Interviewer: The target is an AlpA family transcriptional regulator from Vibrio: MFTKHQISEILSISEGTIAKLPNFPEKIDSPYLSNLVLYKKDDVFTWLCNVINTREGCKHYQGEIEKERVIRLSELTGILNVSKSHIYAQIEKSNLPRPIKLGKRASGWLLSEINDTLLQSGLDEIA

The starting binder is a nanobody: QVQLVESGGGLVQAGGSLRLSCAASGSKYIIGIMGWYRQAPGKQRELVAAITRRGRTEYADSVKGRFTISRDNAKNTVYLQMNSLKPGDTAVYYCNLYRKLFDDEEDYWGQGTQVTVSS

The predicted pose of the binder on its target:
């Protein structure tokens, strides 16, 4: 089971944004704890795999979904110490994949995609 | 921008030991090869040791077996343990970060820390 907080950490979004995500799995209310909202882990991972697989130009996802985290644009600029415009230029050159779209205003990259980019540059992975 | 600050230099007698530290700041992750170079008066700056983020190391022949480089990625800090010091190890020691990402070469240097080995 995942809490809203755990999902927000994996997806790098606010808890309030979870309810706005397209086709997101149904919550499960606890019968013993008022206002405790849970989600089945397998349902969340299936949803995330579907989001990844619907990305334009994306190959079918074959990684370890339980080890993924979504990295948003502002975090990525801090990780790589480059500008936003530089990141967009690398997408155009196909040196960085297009971000996955979690929702209308929520997109980012998988941790594995950033690590692959680093490894292709001869640099060691993060995390 | 990434900033590198060295510490741990000083005066030590031959045969003694010293541990240098280099703290990197300005990014959550310090991506690239970190290392130590040294420069004695009238000499060119030379590589002493380098370490990748995964811990692969390279050493100058003159320091192999005496110096050990290590890296703590959680603290963004690189260390140089210098044992069996010789007067010939006297130099200013500089911390370095090098990377090439997206065809951009980046080369960052600390201000240096003096190591003096007396006989």
């Amino acid at each position: 089971m995942f809490t809203k907080h755990q999902i927000s950490e994996i997806l790098s979004i606010s808890e309030g944004t979870i309810a706005k995500l397209p086709n997101f799995p149904e919550k499960i209310d606890s019968p013993y704890l008022s206002n405790l909202v849970l989600y089945k882990k397998d349902d969340v991972f299936t949803w995330l795999c579907n989001v990844i697989n619907t990305r334009e130009g994306c190959k079918h996802y074959q990684g370890e979904i339980e080890k993924e985290r979504v990295i948003r644009l502002s975090e990525l600029t801090g990780i790589l110490n480059v500008s936003k415009s530089h990141i967009y230029a690398q997408i155009e050159k196909s040196n960085l994949p297009r971000p996955i779209k979690l929702g209308k205003r929520a997109s980012g990259w998988l941790l594995s995609e950033i690590n692959d980019t680093l490894l292709q540059s001869g640099l060691d992975e993060i995390a | 921008q990434v900033q590198l600050v060295e510490s741990g230099g000083g005066l030590v007698q031959a045969g003694g030991s010293l541990r240098l530290s280099c703290a990197a700041s300005g990014s959550k992750y310090i991506i690239g090869i970190m290392g130590w170079y040294r420069q004695a008066p009238g000499k060119q700056r030379e590589l002493v040791a380098a370490i990748t983020r995964r811990g692969r190391t390279e050493y100058a022949d003159s320091v192999k077996g005496r110096f050990t480089i290590s890296r703590d990625n959680a603290k963004n800090t690189v260390y140089l343990q210098m044992n069996s010091l010789k007067p010939g190890d006297t130099a200013v020691y500089y911390c370095n970060l090098y990377r090439k990402l997206f065809d951009d070469e980046e080369d960052y240097w600390g201000q240096g820390t003096q190591v003096t080995v007396s006989s």

With residues numbered sequentially along each chain, how does it sit?

Designer: Structures and outcomes here are all computed, not measured in the lab. In CDR1, Y29 and I31 cover a hydrophobic patch of target I79, L118, L123 and I126. In CDR2, T52 and the backbones of R53 and R54 hydrogen-bond to target D124. In CDR3, R99 bonds to the backbone of target L80, while L101 and F102 lie against that same leucine.

Interviewer: If L101I+F102I were made, would binding suffer?

Designer: Yes, severely, by prediction. L101 rests on target L80 and L123, and F102 nestles among target L80, H86, Q90, N95 and T117. The variant has no reliable placement. Isoleucine branches close to the backbone and lacks a ring, so shape may matter beyond hydrophobicity. The start remains the working design.

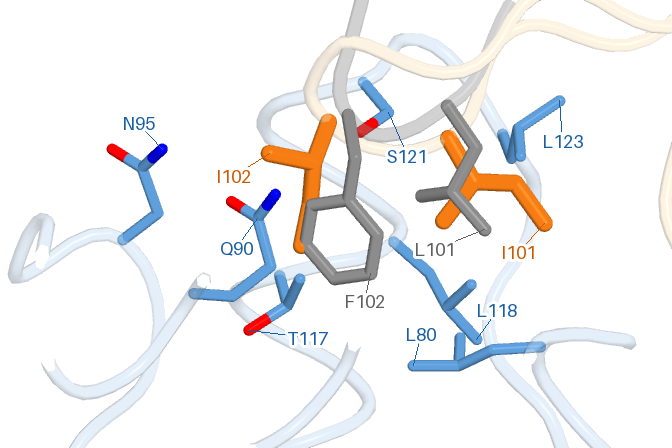
L101I+F102I near target L80, Q90, T117 and L123, with old side chains gray, new ones orange and target residues blue. The close-ups each come from a single predicted structure, whose polar contacts are dashed; only those that persist from model to model count as bonds in the text.

Interviewer: Would R54N+R56N outcompete the working design?

Designer: Plausibly not; they are predicted to be evenly matched. N54 loses the salt bridge to target E125 but retains the backbone hydrogen bond and packing with target D124. R56 only grazes that aspartate, and N56 makes no lasting contact. Neither positive charge seems essential, though the pair is not adopted.

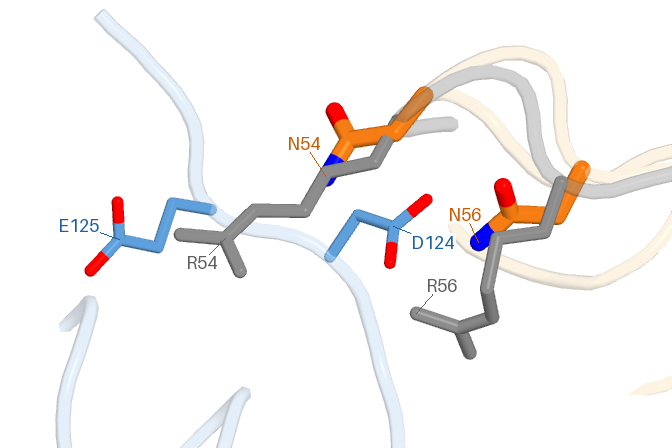
R54N+R56N beside target D124 and E125.

Interviewer: Is R56W an improvement or a regression?

Designer: A predicted regression, so R56 stays. With tryptophan, the binder's position becomes uncertain. Losing a faint contact with target D124 hardly explains that, since the asparagine variant loses it too. The bulky ring may be hard to accommodate.

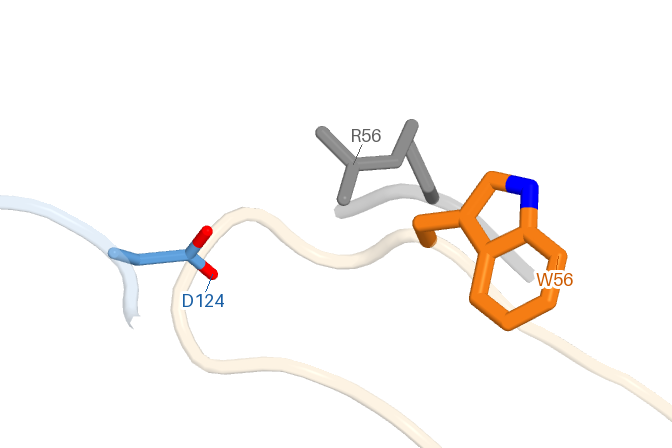
R56W beside target D124.

Interviewer: How does D104E+E106F bind by comparison?

Designer: More tightly, as modelled. D104 only brushes target H86, whereas the longer E104 hydrogen-bonds to it and lies against it. Position 106 trades a marginal contact with target N81 for hydrophobic packing on target V82, and binder Y108 gains a hydrogen bond to target N81. Either replacement could be responsible, and both enter the working design.

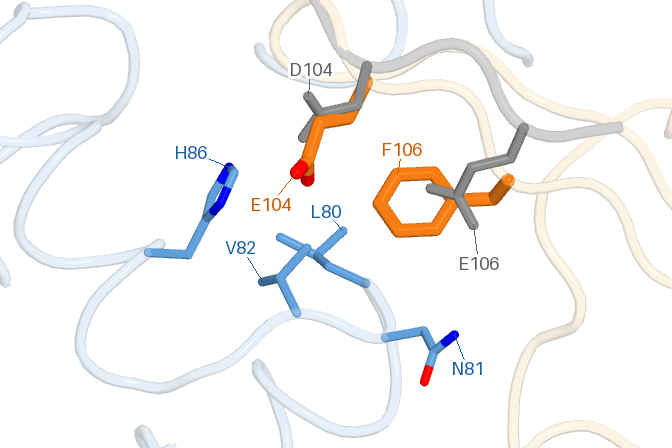
D104E+E106F near target N81, V82 and H86.

Interviewer: After Y29W+R99Q, does the nanobody bind more or less avidly?

Designer: Far less avidly, the prediction says. In the working design, Y29 hydrogen-bonds to target R69 and covers target I79 and I126, while R99 reaches the backbone of target L80. The variant finds no dependable pose and is dropped. Tryptophan may be too large, or glutamine too short.

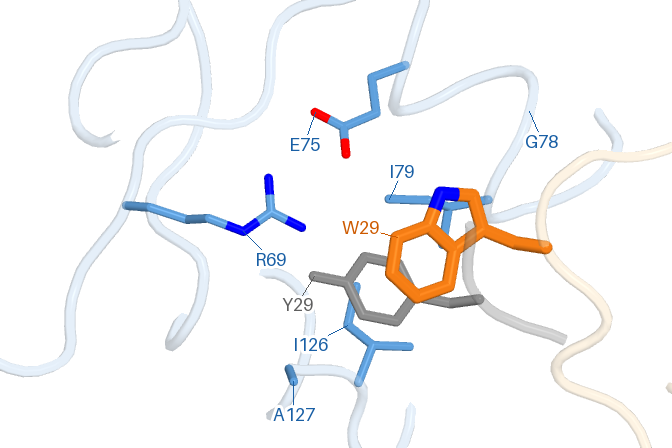
Y29W among target R69, I79 and I126.

Interviewer: Would binding suffer with R99Y?

Designer: No, it is predicted to improve. Tyrosine preserves the hydrogen bond to the backbone of target L80 and adds packing against target L123, so it probably helps by doing both jobs. Its neighbours adjust: I31 shifts from target L123 and I126 to target L80, L101 also leaves target L123, and S27 settles against target G78. Y99 is carried forward.

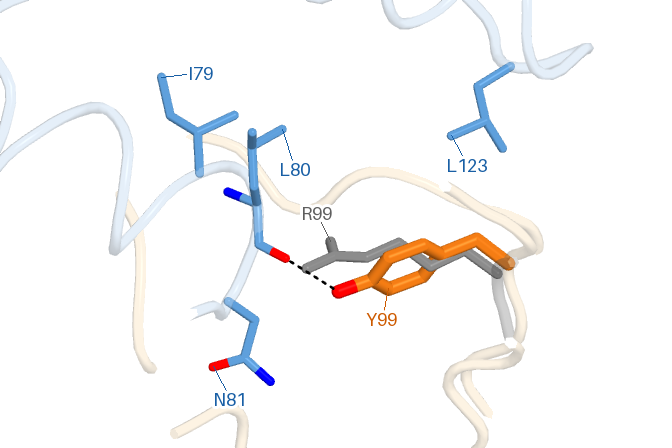
R99Y near target L80, N81 and L123.

Interviewer: Would Y29F+F102L outcompete the working design?

Designer: No, it is expected to lose by a wide margin, and is set aside. F29 keeps its packing but lacks the hydroxyl that bonds to target R69. L102 stops packing on target L80 and H86, although its backbone bonds to target H86 and Q90. Other contacts appear, including a salt bridge from binder D103 to target K93, but they apparently cannot offset the missing hydroxyl, ring, or both.

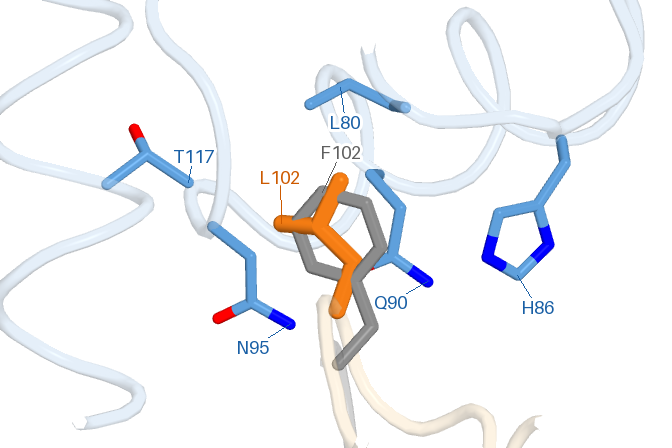
F102L among target L80, H86, Q90, N95 and T117.

Interviewer: Is Y29L+I31M a step forward or back?

Designer: A large predicted step back, so neither is kept. Y29 links target R69 with the hydrophobic patch, and I31 sits on target L80 and L118. The variant cannot be placed with confidence, which suggests that simply staying hydrophobic is insufficient for this pair.

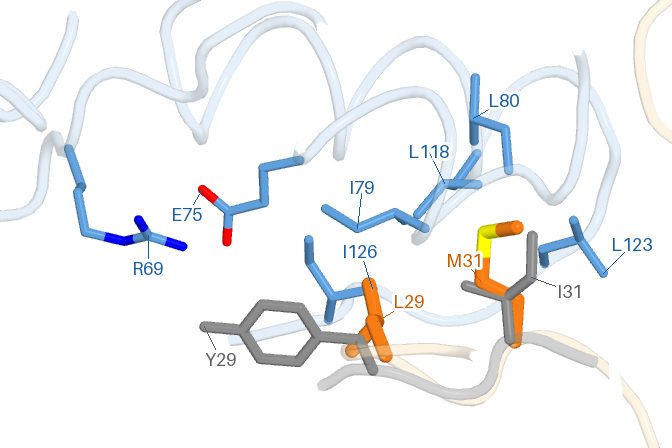
Y29L+I31M laid onto the earlier design's pose, near target R69, I79, L80 and L118.

Interviewer: Describe how T52S binds.

Designer: About as well as the working design, by prediction. Serine's hydroxyl preserves the hydrogen bond to target D124, so threonine's extra methyl seems dispensable. T52 stays.

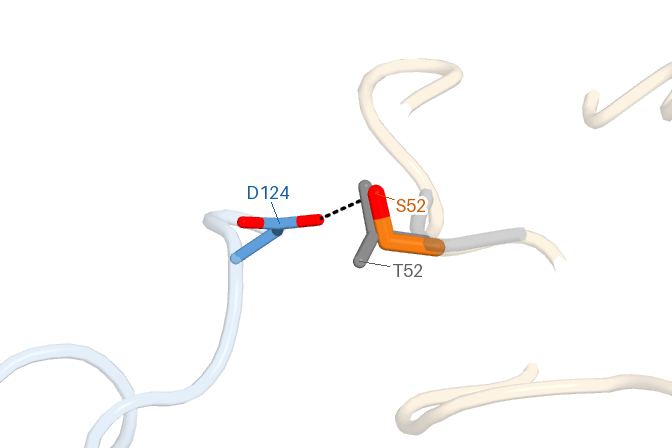
T52S beside target D124.

Interviewer: Is binding more or less avid after I31F+L101D?

Designer: Much less avid, as computed, with no trustworthy pose. I31 and L101 both contact target L80. A ring could crowd that spot, and aspartate would bring a charge against a nonpolar surface, where shedding water is costly. This trial cannot separate the two, and both are discarded.

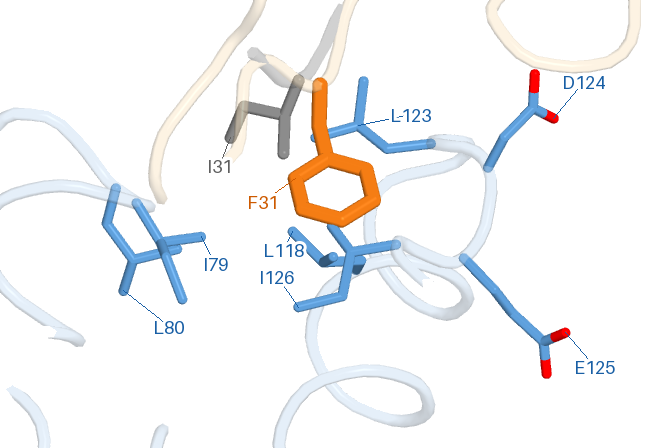
I31F laid onto the earlier design's pose, near target L80, L118 and L123.

Interviewer: If K100R+Y108F were made, would binding suffer?

Designer: No, predicted binding improves, and both join the working design. Position 100 only skims target S121 and L123 with either side chain. F108 packs against target N81 where Y108 hydrogen-bonds to it, and binder Y99 now supplies a bond to that asparagine. This arrangement may suit it better, but neither replacement is tested alone.

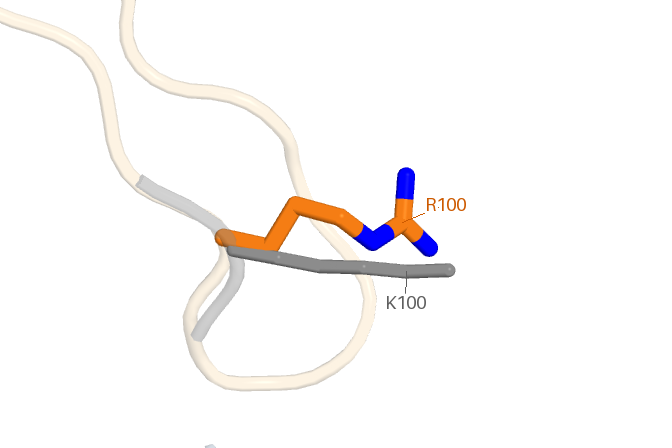
K100R, with no target residue close enough to be drawn.

Interviewer: Would F108Q outcompete that design?

Designer: No, it is predicted to lose, so F108 stays. Glutamine makes no stable target contact, and binder V2 and Y99 lose their hydrogen bonds to target N81. Binder F106 moves from target V82 to N81, while binder E104 gains packing on target H86. The ring at 108 plausibly organizes this corner of the interface.

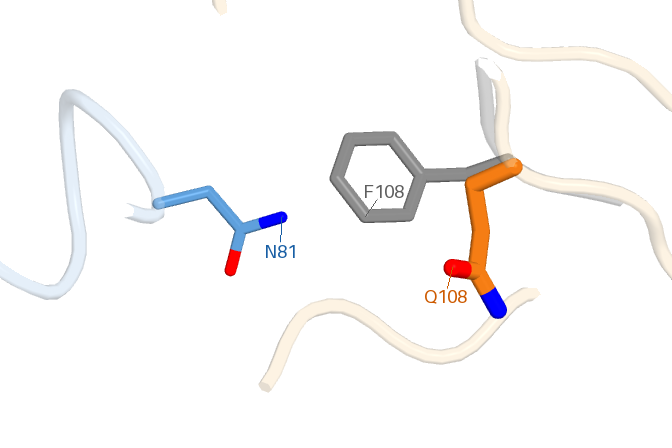
F108Q beside target N81.

Interviewer: Is G32L+R100K an improvement or a regression?

Designer: A large computed regression, and it is not kept. G32 barely reaches target L123, R100 is similarly peripheral, and the variant has no convincing placement, so the contacts explain little. Earlier designs tolerate K100, and leucine might not fit where glycine does, but its effect is not isolated.

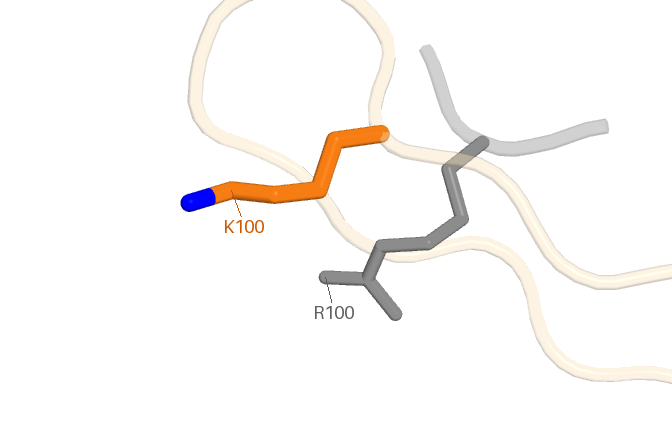
R100K, with no target residue near enough to be shown.

Interviewer: How does Y99H+L101F compare?

Designer: It is predicted to bind far more weakly, and is dropped. Y99 connects target L80, N81 and L123, with L101 also on target L80. No reliable pose remains. Histidine may fall short of tyrosine's bonding partners, or phenylalanine may overfill the space.

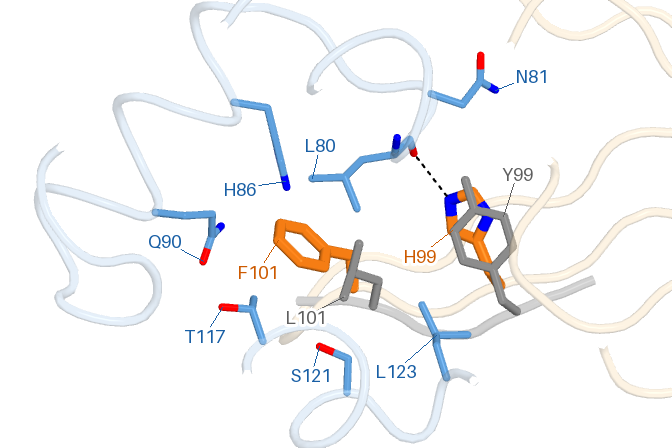
Y99H+L101F near target L80, N81 and L123.

Interviewer: After I31L+F108L, is binding more or less avid?

Designer: Far less avid, as modelled, so the working design stands. L31 keeps target L80 and L118 and adds target L123, but L108 scarcely reaches target N81. Binder S27 and Y29 gain hydrogen bonds to the target backbone, while T52 loses its bond to target D124 and R53 its bond to target E125. Those losses and the missing ring may outweigh the gains.

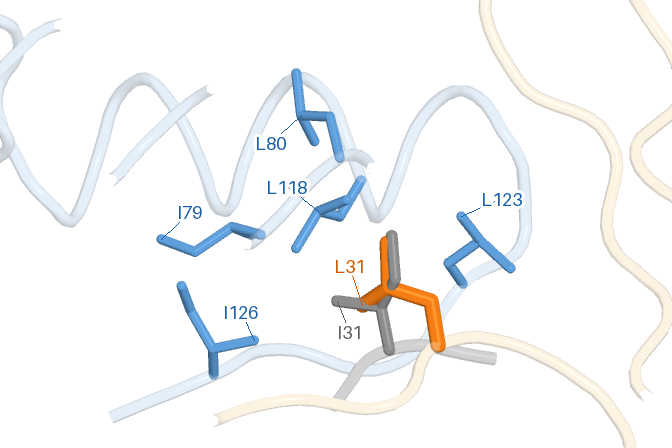
I31L among target L80, L118 and L123.

Interviewer: Would R54F+F108N hurt binding?

Designer: Yes, greatly, by prediction, and neither is retained. R54 holds target D124 and F108 rests on target N81, whereas the variant's placement is uncertain. This fits the other losses on removing the ring at 108, although phenylalanine beside the target's acidic loop could also contribute.

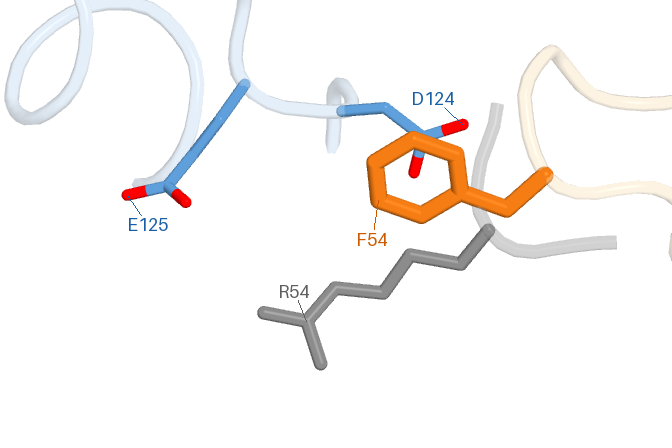
R54F beside target D124 and E125.

Interviewer: Would K28F outcompete the working design?

Designer: No, it is expected to lose. K28 sits near the like charge of target R69, and phenylalanine removes that pairing while packing on target E75 and G78. Binder S27 gains a hydrogen bond, but V2, T52 and R53 lose bonds to target N81, D124 and I126, respectively. A local gain may shift the wider interface unfavorably. K28 stays.

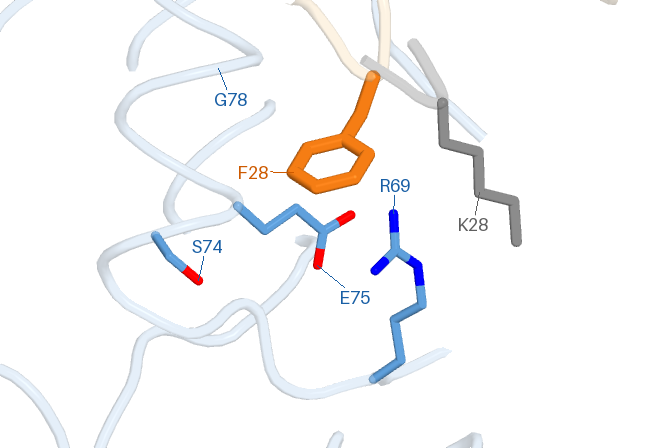
K28F near target R69, E75 and G78.

Interviewer: Which design comes out best overall?

Designer: The one carrying R99Y+K100R+D104E+E106F+Y108F. It is predicted to bind far better than the start, with moderate confidence in its interface.

Its sequence is: QVQLVESGGGLVQAGGSLRLSCAASGSKYIIGIMGWYRQAPGKQRELVAAITRRGRTEYADSVKGRFTISRDNAKNTVYLQMNSLKPGDTAVYYCNLYYRLFDEEFDFWGQGTQVTVSS

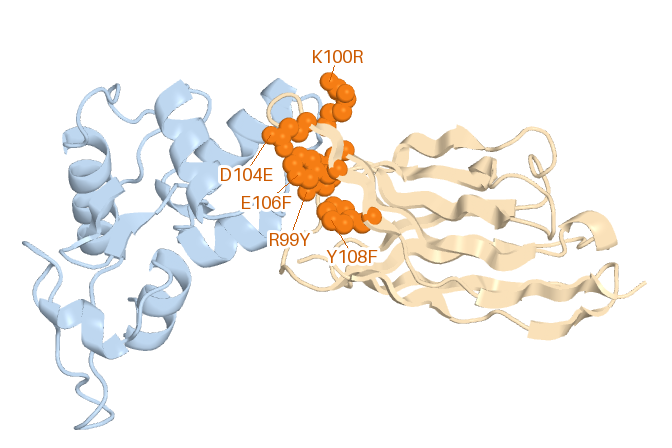
The final complex, with the target pale blue, the binder pale orange and side chains that differ from the start as orange spheres.

Interviewer: What does this target want from a binder?

Designer: The predictions favor closely fitted hydrophobic side chains around target I79, L80, L118 and L123, edged with hydrogen bonds. On the binder, that means tyrosine at 99 to both bond and pack, and phenylalanine at 108 against target N81. Y29, I31, L101 and F102 also carry the interface, with F106 on target V82, though their evidence comes from paired replacements. At target D124, the CDR2 backbone and a small hydroxyl side chain at 52 serve well, while the charges at 54 and 56 appear optional.

The predictions disfavor tryptophan at 56, phenylalanine at 28 and losing the ring at 108. They also go against the pairs that remove the ring at 102, add bulk at 31 or 32, or put a charge at 101. An added contact seems worthwhile only when the surrounding interface holds together.